# Tuning a minibinder against a bacterial lipoyl-binding domain

The target, a bacterial lipoyl-binding domain-containing protein: MQNENELRKLNIDETIYETEVPDSFNKRWIPPDIRLVNAFIPGTVVEVKTTAGTVVKEGDVLLILDAMKMYNEITAPVSGTVDVVAVSAGERVEKNQLLVRLK

The starting binder, a helical protein of 76 residues: SDDAEWVATFKDVVREQRPPKSQVRNFLRNVVKQSPGMVAAFLAMSPEDKEDFAEVLADYPDEYEEFLALVEAAAQ

The predicted pose of the binder on its target:
Amino acid sequence: MQNENELRKLNIDETIYETEVPDSFNKRWIPPDIRLVNAFIPGTVVEVKTTAGTVVKEGDVLLILDAMKMYNEITAPVSGTVDVVAVSAGERVEKNQLLVRLK
Amino acid sequence: SDDAEWVATFKDVVREQRPPKSQVRNFLRNVVKQSPGMVAAFLAMSPEDKEDFAEVLADYPDEYEEFLALVEAAAQ
């Protein structure tokens, strides 16, 4: 099989590393993206406090999630710019559902 | 009480999901910030139940210590 051609394309894709893996495997593996802000518990979105294009700092509140009988402030994990707000007020969200993506 | 229900639910989420430390910290901060009733329910737990809570958070020591400090400050 021809894994040698794959090795010669070490930086074909997004990333680092190296090893004798199929090209499709390399394209799927990427560093963890801490810019994805997901819900770890299910709940209902009460309010969205940000919009795409907004510059935020680590700790800024992006939205409020009603979960476990209280309002949970979902905050930016890093500074960046809001790329996508994937949910709306009133929407029920599930565990690990994307809420906001930063860039 | 209904306020005590949060402890059981939170423990189950931590056991099942092993959430990132920042999410555990934010949740526990929100308990103290927003709900005197939930704080009171925690404080009223038996020593055995508090030990179980601490065991569930064994991999989150900084987050648990911060929670205890916040609870103590709020109880004044």

The target's site combines a strand, M70 to T75, with loops bearing the hydrophobic F40, I41, M68 and P77 and the charged K69 and K95. The binder meets it with its first three helices and the loop after helix 1. Every structure and every effect on binding described here is computed, not measured. Mutations always refer to the binder.

## Design 1

Problem: What does K33R, in helix 2, do to the starting binder?

Solution: Predicted binding is about the same. K33 forms a salt bridge with target E73, whereas arginine finds no steady partner, and binder Q17 picks up a contact with target N96. The bridge appears dispensable. The starting binder remains the best design so far.

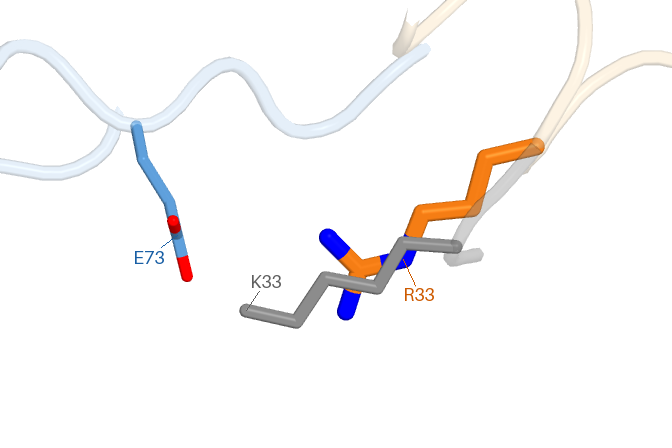
K33R beside target E73, with the old side chain gray, the new one orange and target residues blue. In every panel, a dashed line is a polar contact in that particular model; the description keeps to bonds found in a majority of the models.

## Design 2

Problem: How does T9Y, in helix 1, compare with the start?

Solution: Predicted affinity holds level. Threonine touches target M68, and the larger tyrosine also reaches target I41. Binder D2 meets target K69, while the bridge from binder K33 to target E73 disappears. The ring fits without evident benefit and is not kept.

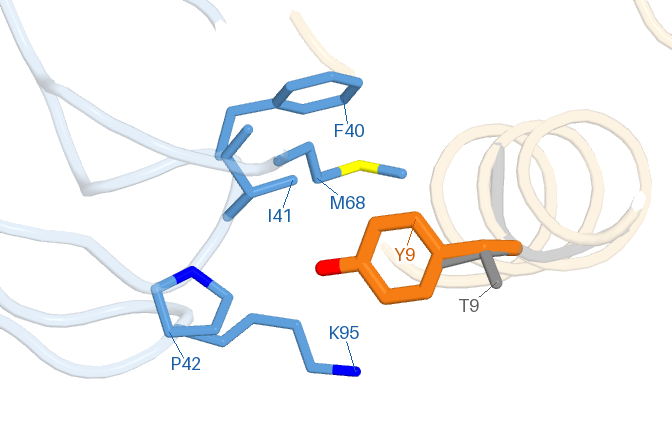
T9Y near target F40, I41 and M68, with the old binder laid onto the new pose.

## Design 3

Problem: What follows from V13F+K33L, in helices 1 and 2?

Solution: Predicted binding is weaker. Originally V13 rests against target F40 and I41, and K33 pairs with target E73; the variant cannot be placed reliably. Since that bridge seems dispensable, crowding by phenylalanine is plausible, though unproven. Both mutations are dropped.

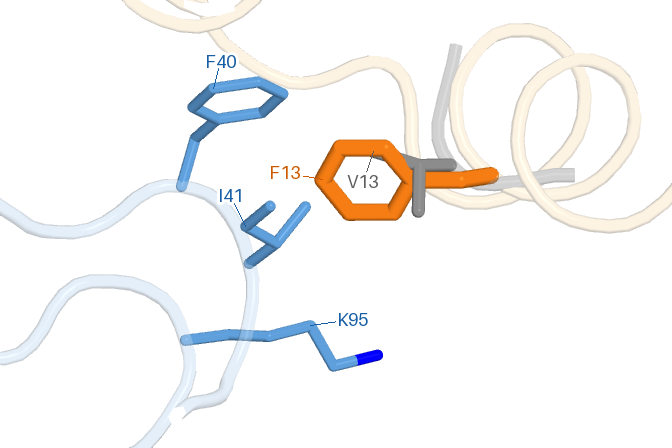
V13F near target F40, I41 and K95, with the variant laid onto the earlier design's pose.

## Design 4

Problem: How does the binder fare with E5V in helix 1 and F27Y in helix 2 (E5V+F27Y)?

Solution: The pair brings a predicted loss. Valine cannot make E5's salt bridge to target K69, and tyrosine adds a hydroxyl where F27 sits among target F40, I41, M68 and M70. Either could matter, but the modelled arrangement is too uncertain to tell. Neither is kept.

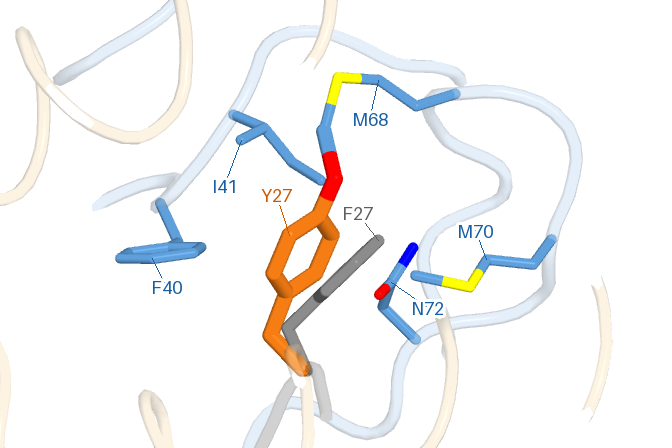
F27Y among target F40, I41, M68 and M70.

## Design 5

Problem: What happens with P19E+F27Y, which alters the loop and helix 2?

Solution: Predicted affinity is essentially unchanged. Glutamate touches target F40 as proline does, and tyrosine keeps phenylalanine's hydrophobic partners, although binder Q34 no longer lies against target Y71. Tyrosine can therefore fit, at least in this combination. The start stays the best design so far.

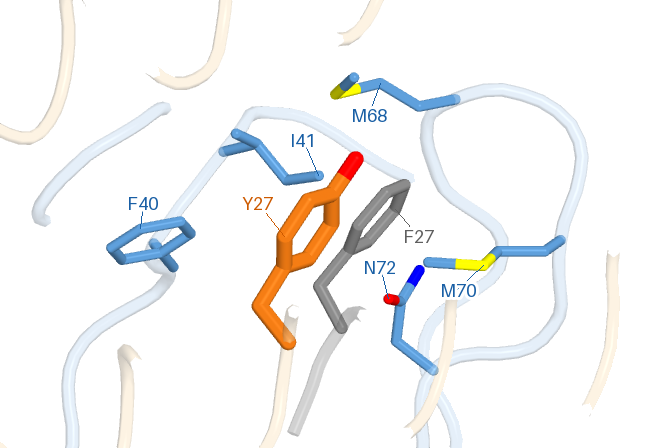
F27Y with target F40, I41, M68, M70 and N72.

## Design 6

Problem: Does predicted binding shift with F27Y+N30R, both in helix 2?

Solution: Predicted affinity falls, and the pair is discarded. F27 and N30 both touch target M70, but the variant has no trustworthy placement. A long, charged arginine beside the tyrosine may disturb how the helix covers that methionine.

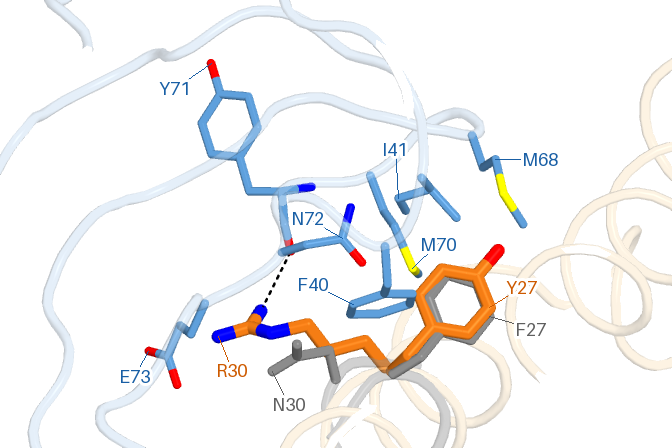
F27Y+N30R facing target M70, Y71, N72 and E73.

## Design 7

Problem: What is the effect of Q23W, early in helix 2?

Solution: The predicted gain is large. Glutamine touches target F40 and hydrogen-bonds to the backbone of target N38. Tryptophan gives up that bond but keeps the F40 contact, which binder Q17 and P20 now share; binder K33 loses its bridge. The broad indole ring probably buries the target's phenylalanine more effectively. This becomes the best design so far.

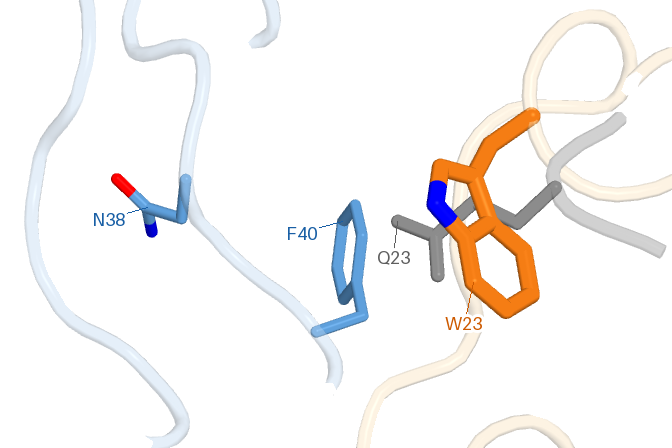
Q23W beside target N38 and F40.

## Design 8

Problem: With W23 in place, what does P20W+N26I+F27N do across the loop and helix 2?

Solution: Predicted binding is far weaker, with no dependable model of the complex. Beforehand, P20 touches target F40 and P77, N26 hydrogen-bonds to target T75, and F27 covers target M68 and M70. Added bulk, a missing hydrogen bond and a missing ring could each contribute. All are dropped.

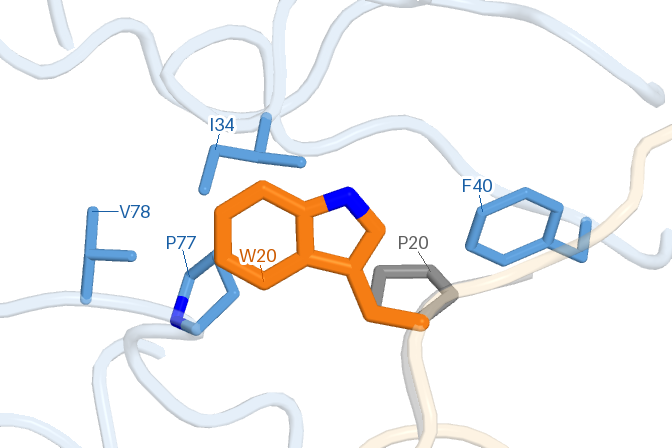
P20W near target I34, F40 and P77, with the variant laid onto the earlier design's pose.

## Design 9

Problem: How does P19M+M38I, in the loop and helix 3, compare with the Q23W binder?

Solution: Predicted affinity falls sharply, so neither mutation stays. Binder P19 lies against target F40 and binder M38 against target M70; their replacements' contacts are uncertain. Methionine may loosen the loop, or branched isoleucine may lack the reach, but the pair cannot separate these explanations.

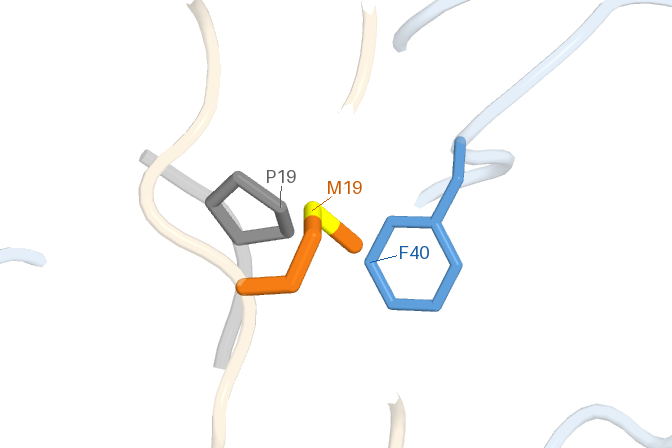
P19M next to target F40.

## Design 10

Problem: What comes of E16R+F27N+Q34L, in helices 1 and 2?

Solution: A large predicted loss rules out the set, and the binder's position becomes uncertain. Arginine reverses the charge that pairs with target K95. Asparagine removes the ring over target M68 and M70, and leucine cannot make glutamine's hydrogen bond to the backbone of target Y71. Any of these might be responsible.

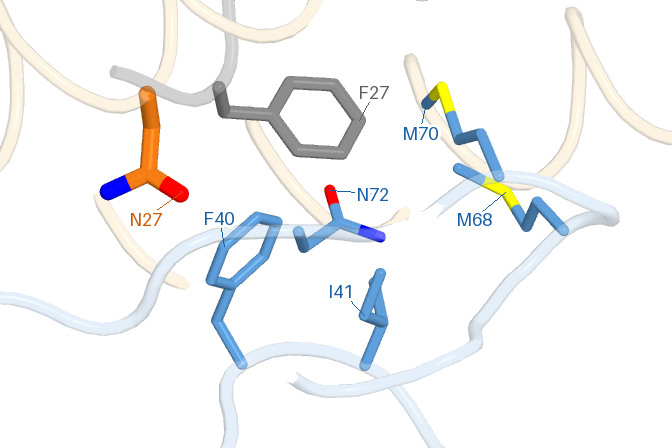
F27N among target I41, M68, M70 and N72.

## Design 11

Problem: What does N26Y, in helix 2, do by itself?

Solution: Predicted binding is much weaker. Asparagine hydrogen-bonds to target T75, while the tyrosine variant yields no reliable arrangement. This single mutation suggests that a short polar side chain suits the spot better than a bulky ring. N26 stays.

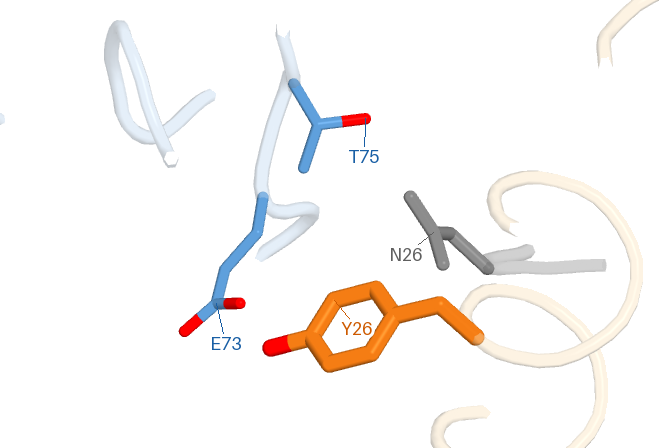
N26Y near target E73 and T75.

## Design 12

Problem: How does the Q23W binder respond to V13A+M38K, in helices 1 and 3?

Solution: Predicted affinity rises. Alanine keeps valine's contact with target F40. Lysine still touches target M70, and now also lies along target M68 and hydrogen-bonds to its backbone, as its greasy stem and polar tip allow. Binder W6 and T9 reach target M68 and I41 respectively, perhaps because alanine lets helix 1 settle closer. Neither mutation can be credited alone; both enter the best design so far.

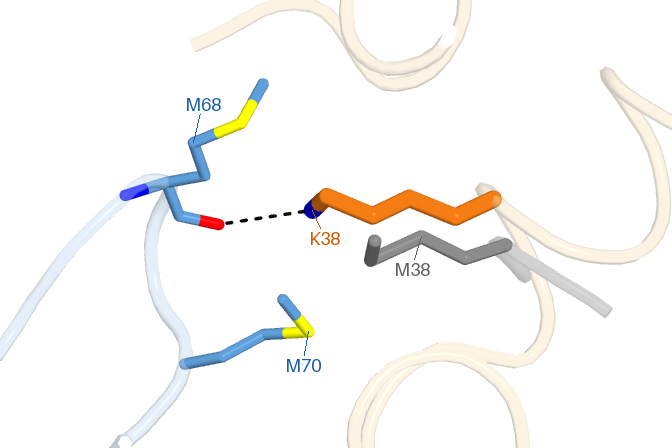
M38K beside target M68 and M70.

## Design 13

Problem: What happens on adding Q17A+S22N+K33R, in helices 1 and 2?

Solution: Predicted binding is stronger, and all three are carried forward. Alanine still touches target F40 but surrenders glutamine's backbone hydrogen bonds and its contacts with target K95 and N96. Serine only grazes target T75 and P77, whereas the longer asparagine hydrogen-bonds to T75 and to the backbone of target T75 and A76, and rests against P77. Position 33 has no steady partner before or after. The new bonds are a plausible cause, though S22N is not tested alone.

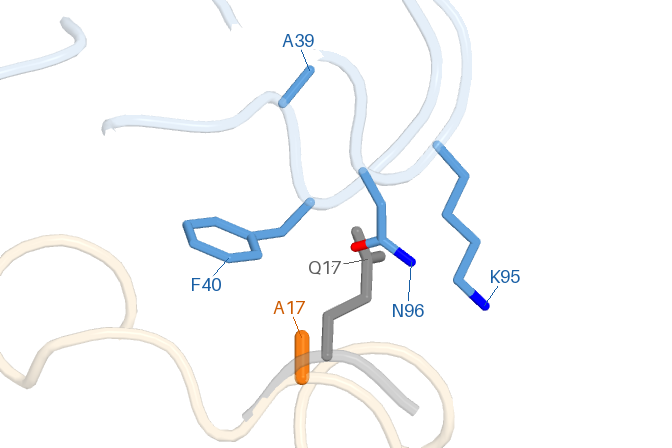
Q17A near target F40, K95 and N96.

## Design 14

Problem: How does F27Y+Q34N, in helix 2, compare with design 13?

Solution: Predicted affinity drops steeply, and both are rejected. F27 covers target I41, M68 and M70, while Q34 touches M70 and bonds to the backbone of target Y71. The variant's placement is unreliable. Asparagine may be too short for that bond, and tyrosine may fit less well here than in design 5.

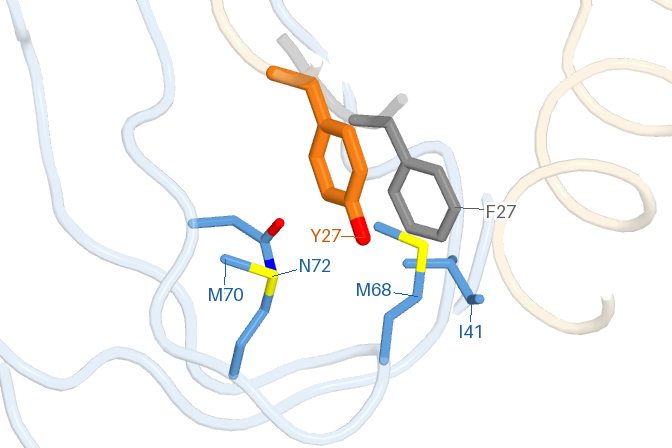
F27Y against target I41, M68, M70 and N72.

## Design 15

Problem: What is the result of W23M+K38M, in helices 2 and 3?

Solution: The result is a predicted loss. Methionine at 23 touches target V37 and F40 but misses tryptophan's partner I41. Methionine at 38 keeps target M70 but loses target M68, including the backbone bond. Binder F10 and F27 gain contact with target F40 as binder P20 loses it, and binder T9 leaves target I41. The rearrangement apparently fails to compensate, so W23 and K38 stay.

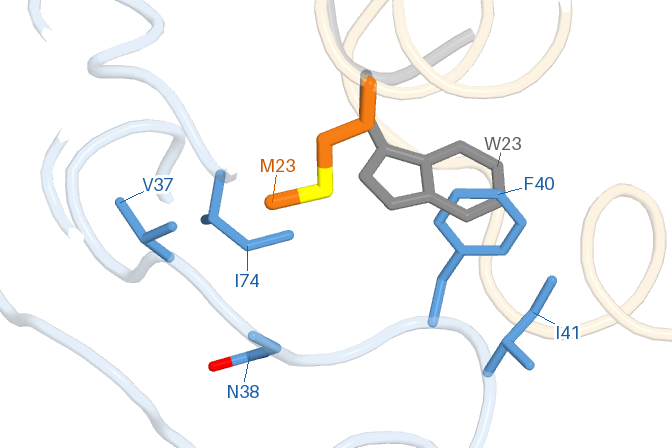
W23M among target V37, F40 and I41.

## Design 16

Problem: What does E16R+F27N, in helices 1 and 2, do to design 13?

Solution: Predicted binding is far weaker. Arginine replaces the salt bridge to target K95 with a nearby like charge, though binder D12 takes over the pairing. Asparagine hydrogen-bonds to target N72 but abandons target I41, M68 and M70, and binder W6 also loses M68. The new polar contacts seem a poor trade for hydrophobic cover, though repulsion may share the blame. Neither mutation is kept.

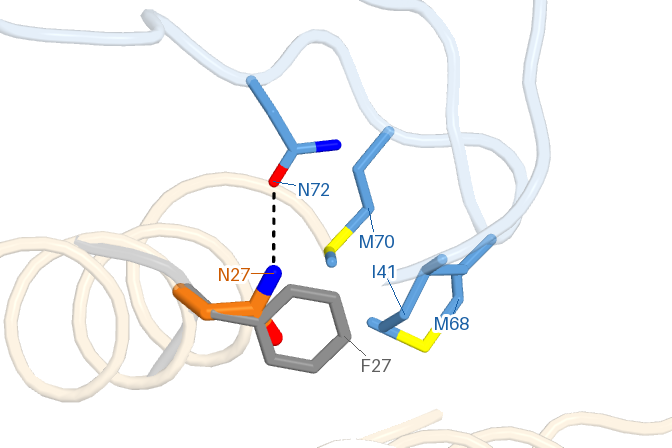
F27N with target I41, M68, M70 and N72.

## What this target wants

Design 13 is the best overall. It carries V13A+Q17A+S22N+Q23W+K33R+M38K, with a confidently modelled interface and far stronger predicted binding than the start.

Its sequence: SDDAEWVATFKDAVREARPPKNWVRNFLRNVVRQSPGKVAAFLAMSPEDKEDFAEVLADYPDEYEEFLALVEAAAQ

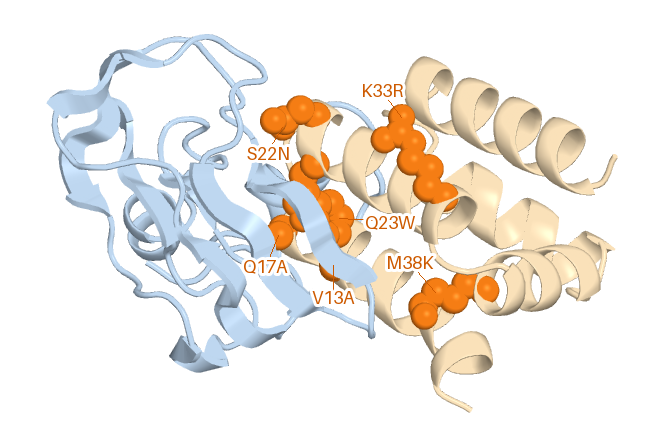
The final complex, with the target pale blue, the binder pale orange and side chains that differ from the start as orange spheres.

The predictions favor hydrophobic cover for target F40, I41, M68 and M70. Tryptophan at binder position 23 has the clearest support, with phenylalanine at 27 alongside it. Small residues at binder positions 13 and 17, and prolines at 19 and 20, surround the target's F40.

Around this core, they favor polar side chains of suitable reach: binder N22 and N26 for target T75, binder Q34 for the backbone of target Y71, and binder K38 for that of target M68. Binder E16 complements target K95, while a bridge to target E73 seems optional.

They argue against tyrosine at binder position 26 and, less certainly because the mutations come in groups, against bulk at 13 or 20, positive charge at 16 or 30, and asparagine at 27. Tyrosine at 27 is at best neutral in the combinations tried.